# Designing a minibinder against Alba

The target was the DNA/RNA-binding protein Alba from Nitrososphaerota.

Target sequence: MILELNLSQKHLQSKETKSSKSPEERDVIFVGTKPIMTYVSATLTQLSTRPTVTIKARGKRITQAVDVSQMIVKRMDSVGYVISDVRISSDSLTSQDGKQRNVSTMEIDISKE

Starting binder: QNFLSLKDLKELKEFAKELHERYPDDEDARDQFKQVLKTLKKIKKKIAEENGEEEEEEEEEEQ

Computed backbone of the complex, before any changes:
């Protein structure tokens, strides 16, 4: 039971973060540990079929999210992509070791003008 | 549901190529680059078929 409780807590966090998004948020790209090209390519693929795509990142990944967004806007300047919104927050998260940590969060919307 | 013109798709291709050249040893970047090229090639071919444009292919970069 105790082991299953720990697994359930971990599964709930993972599923809720990943699979419970509404249709209006399905165009969200979470920046993680993969190469920057992966996120650039995924974002551009979504922009080819969606009017707006959101790049989301936490902590040190925020610089990569900015890099992805700026590479797209600047390199594809002739296409007309712009940063249409930026949202920042500081979230209090509980690490697996039980300590609370404040984590910066950023969401960047890219749209075609 | 194509929000990009053929010109825009060419810009996407050039951008993806530049990033792949910058990170040539990254297998995930290579695989994603190949997938983006494949998608762009299909869209470009469909547009060219409708317009009768030439269809010079660059499949050699897949290797």
């Amino acid at each position: 039971m105790i082991l299953e409780l720990n697994l359930s807590q971990k599964h709930l966090q993972s599923k809720e973060t990943k699979s419970s998004k509404s249709p209006e948020e399905r165009d969200v790209i979470f920046v993680g540990t993969k190469p920057i090209m992966t996120y650039v390519s995924a974002t551009l693929t979504q922009l080819s079929t969606r009017p707006t795509v959101t790049i989301k990142a936490r902590g040190k990944r925020i610089t990569q999210a900015v890099d992805v967004s700026q590479m797209i806007v600047k390199r594809m300047d002739s296409v007309g992509y712009v940063i249409s919104d930026v949202r920042i927050s500081s979230d209090s998260l509980t690490s697996q070791d039980g300590k609370q940590r404040n984590v910066s969060t950023m969401e960047i919307d890219i749209s075609k003008e | 549901q194509n929000f990009l013109s053929l010109k825009d798709l060419k810009e996407l291709k050039e951008f993806a190529k530049e990033l792949h050249e910058r990170y040539p040893d990254d297998e995930d970047a290579r695989d994603q680059f190949k997938q983006v090229l494949k998608t762009l090639k299909k869209i470009k071919k469909k547009i060219a078929e409708e317009n009768g444009e030439e269809e010079e292919e660059e499949e050699e970069e897949e290797q």

All structures and binding outcomes here were computed, not measured.

## Trial 1: K13→I

Binder K13, in helix 1, became isoleucine. The lysine had no contacts to assign, because the starting design could not be placed reliably on Alba.

The result was a large predicted gain, making this the current lead. The binder now had a defined pose, yet I13 made no steady target contact. The benefit may have been indirect, perhaps through better packing between the binder's own helices.

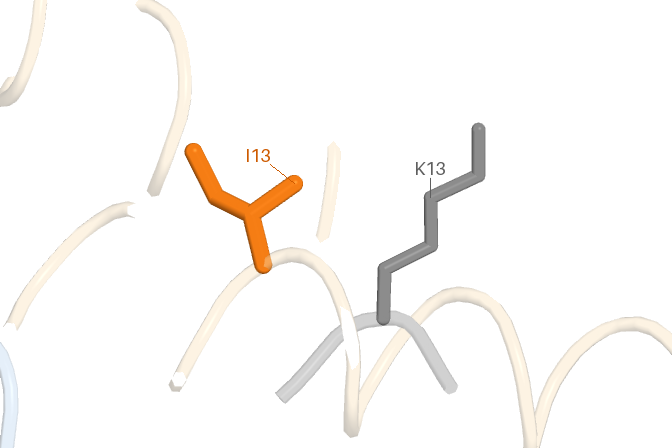
K13→I, with the old side chain gray and the new one orange; target residues, blue in close-ups, are too distant to appear. The close-ups each come from a single predicted structure, whose polar contacts are dashed; the text counts only contacts that most of the models share.

## Trial 2: F33→G + V36→L

In helix 2, binder F33 lay against target M37, V40 and S41, and binder V36 also touched S41. Predicted binding was far weaker with this pair of changes, and no reliable pose remained. Glycine removes the aromatic ring and tends to destabilize helices, making it the likelier cause, although the larger leucine may have contributed.

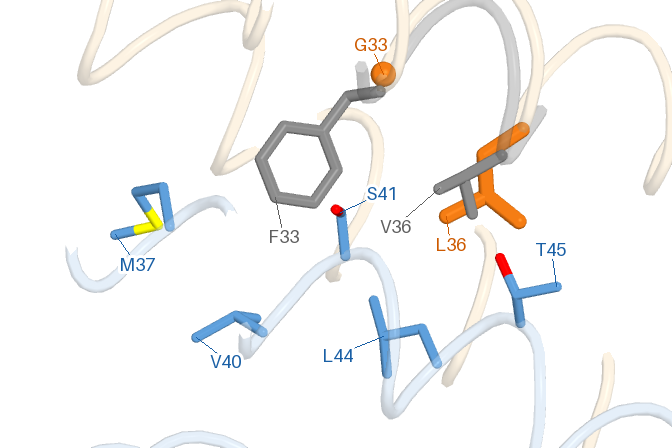
F33→G + V36→L overlaid on the earlier pose, beside target M37, V40 and S41.

## Trial 3: L4→K + I43→F

Binder loop residue L4 contacted target S48 and K112, while binder I43 reached S48 from helix 2. The variant scored far below the current lead, and its placement became uncertain. The new lysine could have been repelled by target K112, or the phenylalanine could have crowded S48.

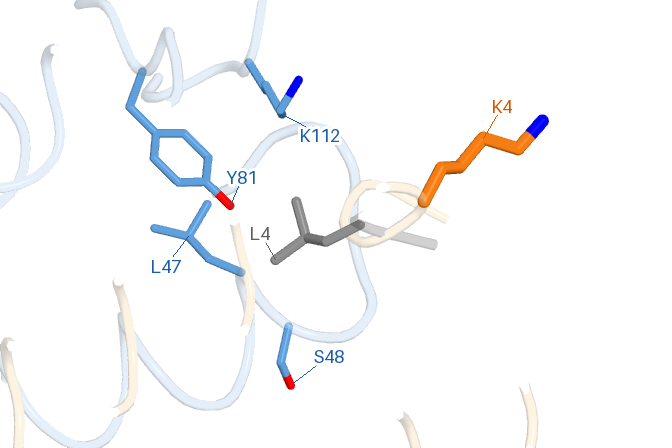
L4→K overlaid on the earlier pose, near target S48, Y81 and K112.

## Trial 4: E18→D + Y23→S

Binder E18 formed a salt bridge with target R75, and binder Y23 rested on target M37. Shortening both was predicted to be strongly deleterious.

D18 had no steady partner, and S23 only grazed M37. Binder L40 settled against target S48, but binder Q32 lost its hydrogen bond to target T38. Lost reach was a plausible cause, since aspartate keeps glutamate's charge but is one carbon shorter.

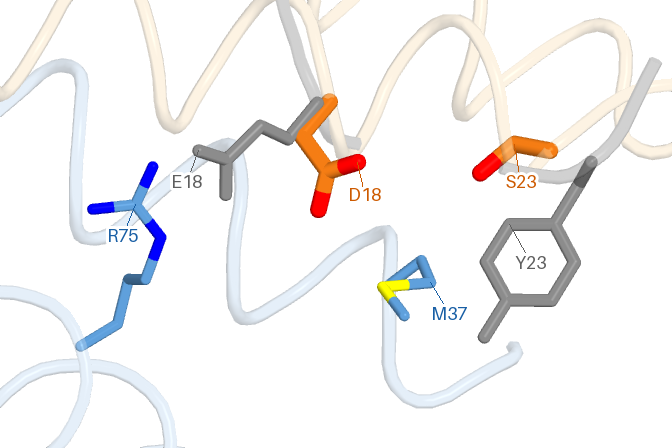
E18→D + Y23→S with target M37 and R75.

## Trial 5: L12→I

Binder L12, which touched target S48 and M76 from helix 1, was swapped for its isomer. This was predicted to diminish binding. I12 kept target M76 but traded S48 for Y81. Isoleucine branches closer to the backbone, which probably suited this spot, or the helix itself, less well than leucine's shape.

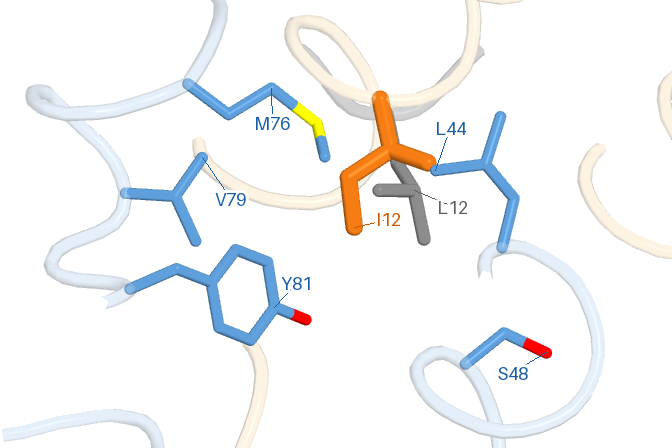
L12→I beside target S48, M76 and Y81.

## Trial 6: Q32→T + F33→S

Binder Q32 hydrogen-bonded to target T38, and its neighbor F33 covered target M37, V40 and S41. A large predicted loss followed, leaving no dependable pose. Small polar side chains probably could not cover this stretch of target helix. As in trial 2, however, F33 was not changed alone.

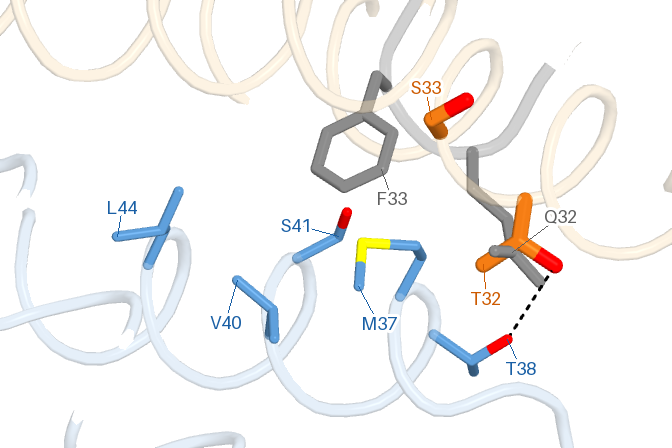
Q32→T + F33→S with target M37, T38, V40 and S41.

## Trial 7: E14→R + L19→R

Arginines replaced binder E14, which only brushed target R75, and binder L19, which leaned on target M37. This design scored far below the current lead and could not be placed with confidence. Extra positive charge near R75 may have been repulsive, and a charged group would be a poor substitute for leucine against methionine.

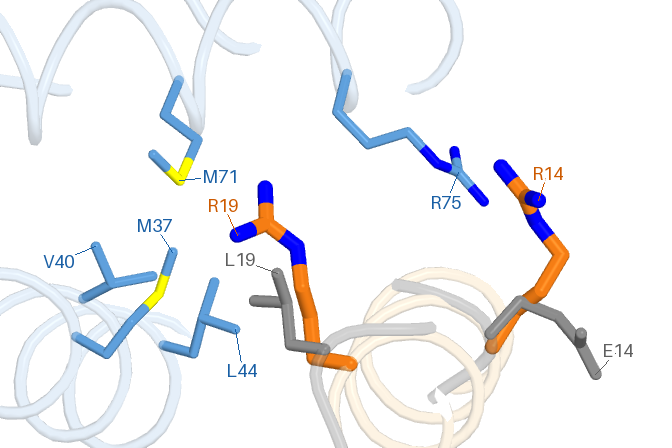
E14→R + L19→R overlaid on the earlier pose, near target M37 and R75.

## Trial 8: E11→D + F15→L

Binder E11 made a salt bridge with target R75 and touched V79. Binder F15 sat among target L44, M71, I72, R75 and M76. The changes were predicted to diminish binding sharply, and the pose became unreliable. Leucine may have underfilled that largely hydrophobic patch, while aspartate may have fallen short of R75 or weakened the helix.

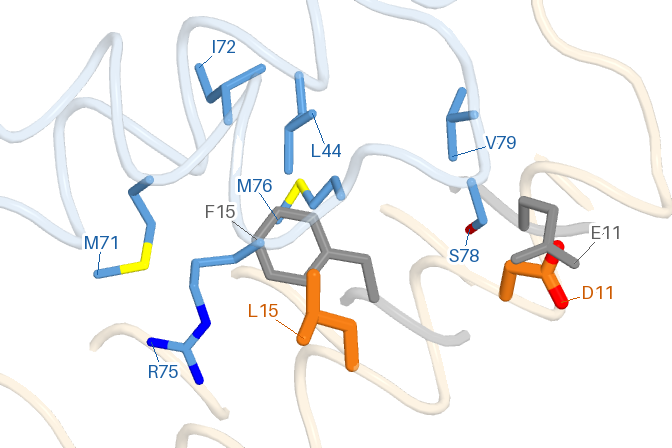
E11→D + F15→L among target L44, I72, R75, M76 and V79.

## Trial 9: D8→W + E11→W

Binder D8 and E11 formed salt bridges with target K112 and R75, respectively, and both touched target V79. With tryptophan at each position, predicted binding was much weaker. No clear pose emerged. The rings may have been too bulky, and both charge pairings were removed at once.

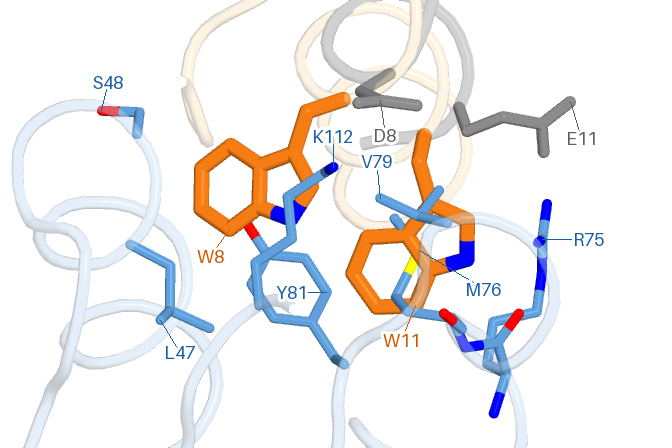
D8→W + E11→W overlaid on the earlier pose, near target R75, V79 and K112.

## Trial 10: E11→Q + L40→Q

Glutamine replaced binder E11, the partner of target R75 and V79, and binder L40, which lightly touched target S48. The outcome was a large predicted loss, with no trustworthy pose. Removing the salt bridge was one possible cause. Another was that L40 supported the binder's own core, where a polar amide would fit poorly.

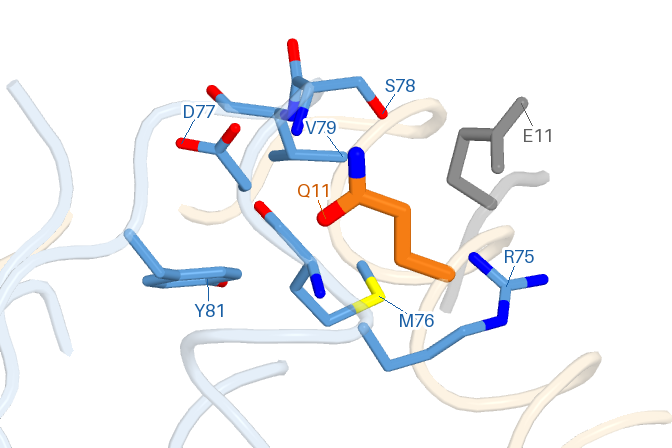
E11→Q overlaid on the earlier pose, beside target R75, M76 and V79.

## Trial 11: E11→V + A29→V

Valine replaced binder E11, still contacting target R75 and V79, and binder A29, a helix 2 residue with no steady target contact. The pair was predicted to be beneficial and joined K13→I in the current lead.

V11 nestled against target M76 and V79, while binder E14 gained a salt bridge to target R75. V29 had no steady contact. A compact hydrophobic residue plausibly suited position 11, with E14 taking over the charge pairing, though V29 may have helped indirectly. The salt bridge from position 11 was evidently dispensable.

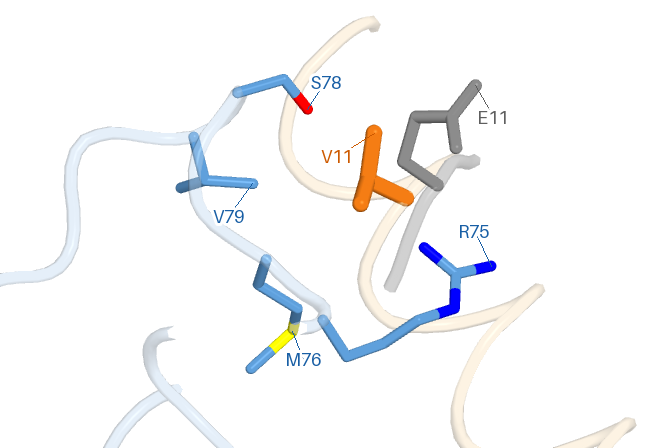
E11→V near target R75, M76 and V79, with the old binder overlaid on the new pose.

## Trial 12: F15→M + D31→A

Binder F15 occupied the patch formed by target L44, M71, I72, R75 and M76, whereas binder D31 had no consistent target partner. The variant scored far below the current lead and lacked a reliable pose. Flexible methionine may have filled the patch less well than a rigid ring, but an indirect effect of D31→A could not be excluded.

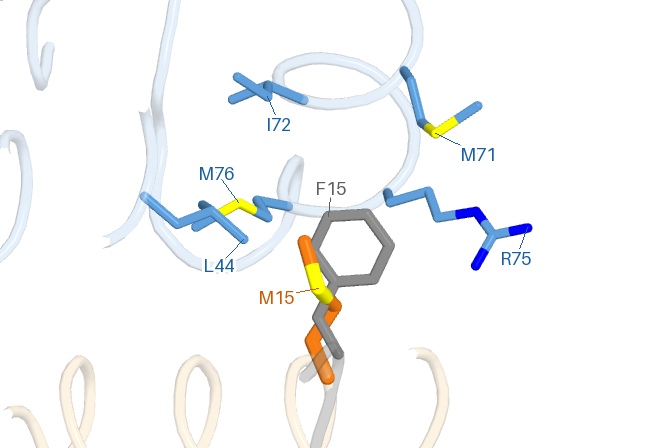
F15→M among target L44, M71, I72, R75 and M76.

## Trial 13: D28→N + F33→R

Binder D28 made no lasting target contact, while binder F33 lay over target M37, V40 and S41. These changes were predicted to be highly deleterious, and the binder's placement was again uncertain. Burying arginine's charge against methionine and valine would likely be costly, consistent with this site preferring a large nonpolar side chain.

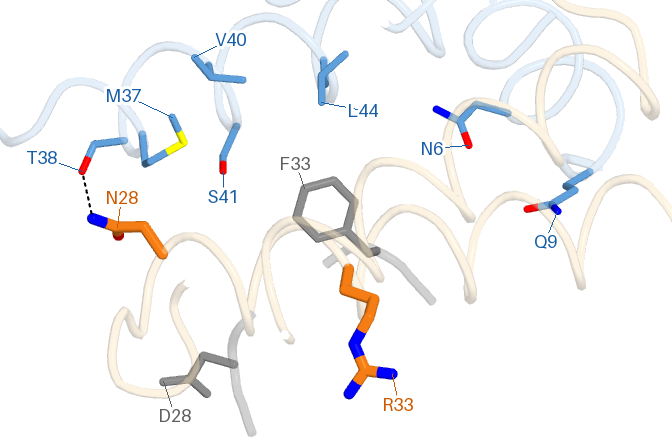
D28→N + F33→R with target residues including M37, V40 and S41.

## Trial 14: D26→E + I43→H

Binder loop residue D26 had no steady target contact, and binder I43 rested on target S48. Predicted binding was weaker after the changes.

E26 stayed unengaged, while H43 hydrogen-bonded to the backbone of target S48 and lay against S48 and T49. The added contacts did not explain the loss. Perhaps stripping water from histidine cost more than its hydrogen bond returned.

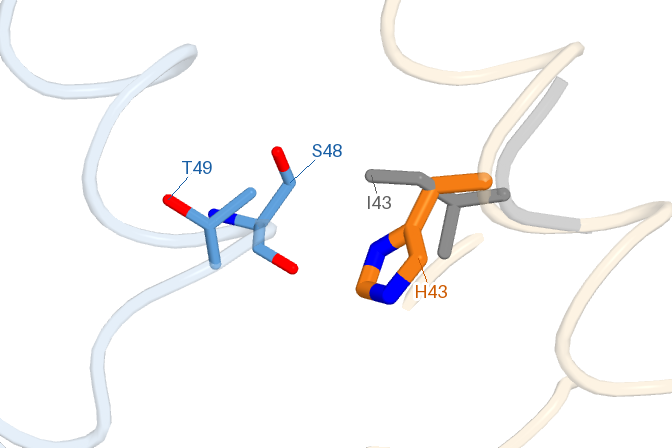
I43→H beside target S48 and T49.

## Trial 15: D8→A + Q32→L

Binder D8 touched target V79 and formed a salt bridge with K112, and binder Q32 hydrogen-bonded to target T38. Making both nonpolar was predicted to boost binding, and both changes entered the current lead.

A8 sat against target V79 and K112, while L32 spread across target M37, T38 and S41. Binder K7 also reached V79, although binder L4 lost target K112 and binder F15 lost target M76. Nonpolar packing apparently outweighed the lost polar interactions, but neither change was tested alone.

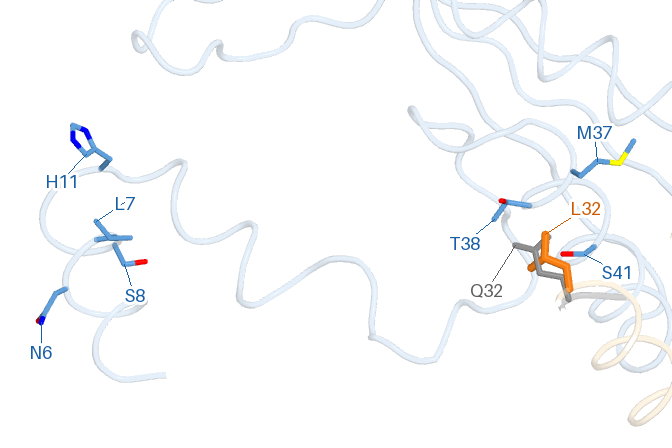
Q32→L with target residues including M37, T38 and S41.

## Trial 16: F15→M + L32→Q

Binder F15, now touching target L44, M71, I72 and R75, became methionine. Binder L32, on target M37, T38 and S41, reverted to glutamine. The combination gave a predicted loss.

M15 exchanged target M71 for M76, and Q32 regained its hydrogen bond to target T38 but left M37 and S41. Binder F33 and V36 picked up target L44, while binder A8 lost target K112. Methionine was therefore compatible with a defined pose here, though poorer packing at either changed position could explain the loss.

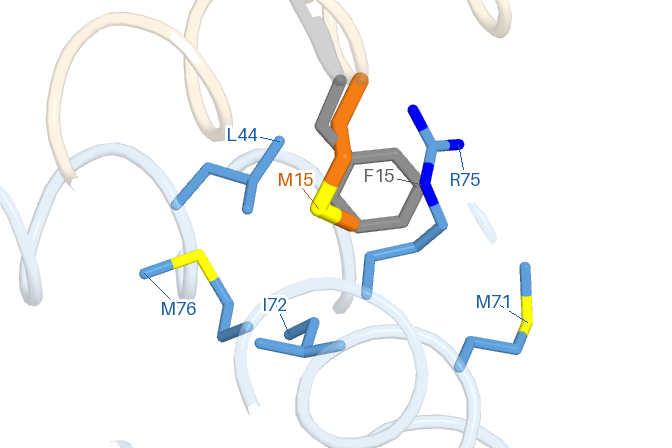
F15→M beside target L44, M71, I72, R75 and M76.

## Trial 17: F15→M + L40→A

Methionine again replaced binder F15 on the patch around target I72, and alanine replaced binder L40, which only skimmed target L44 and S48. This variant scored far below the current lead, with no dependable pose. Since M15 had allowed a pose in trial 16, suspicion fell partly on L40→A. A structural role for L40 would also fit trial 10.

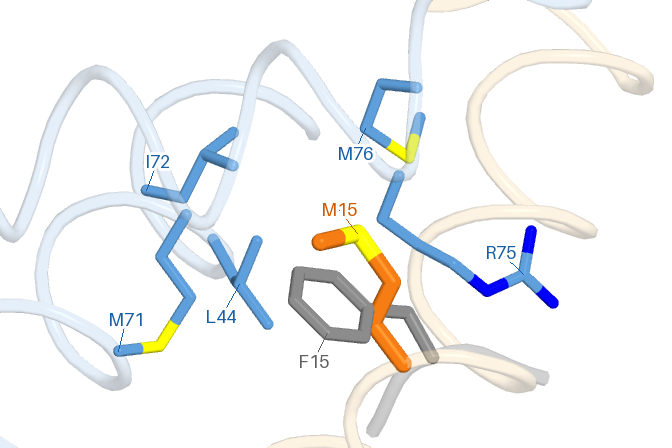
F15→M overlaid on the earlier pose, among target L44, M71, I72, R75 and M76.

## The final design: D8→A + E11→V + K13→I + A29→V + Q32→L

The best design came from trial 15. It scored far above the start and had a confidently predicted interface.

Final binder: QNFLSLKALKVLIEFAKELHERYPDDEDVRDLFKQVLKTLKKIKKKIAEENGEEEEEEEEEEQ

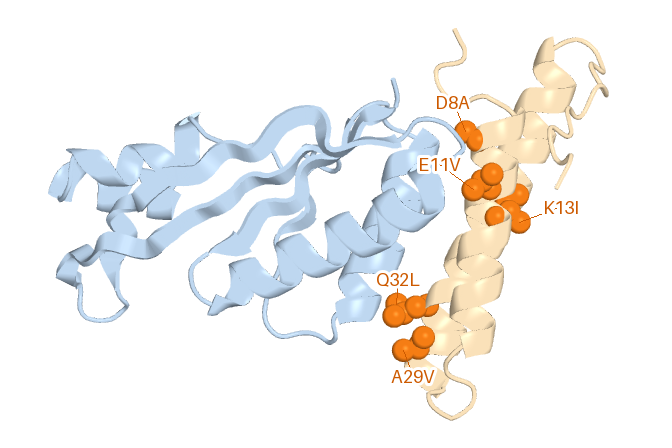
The whole final complex, with Alba pale blue, the binder pale orange and side chains that differ from the start as orange spheres.

## What Alba wants from a binder

The predictions favored a hydrophobic center built on two aromatic residues: binder F15 against target L44, M71, I72 and R75, and binder F33 against target M37, V40 and S41. Every variant replacing either scored below the current lead, though each carried a second change.

Around that center, they favored compact nonpolar side chains. Binder A8, V11 and L12 covered the area around target M76 and V79, with leucine preferred over isoleucine at position 12. Binder Y23, V29, L32 and V36 lined the target helix from M37 to S41, and binder F3, L4 and I43 gathered at target S48. Binder E14 and E18 supplied long acidic side chains for target R75. Away from the interface, isoleucine was strongly preferred over lysine at binder position 13.

The predictions argued, mostly through paired changes, against small or charged residues at binder position 33, tryptophans at 8 and 11, added positive charge near target R75 or K112, and shrinking binder L40 or making it polar. An extra hydrogen bond did not guarantee a predicted gain, and well-fitted nonpolar packing generally fared better.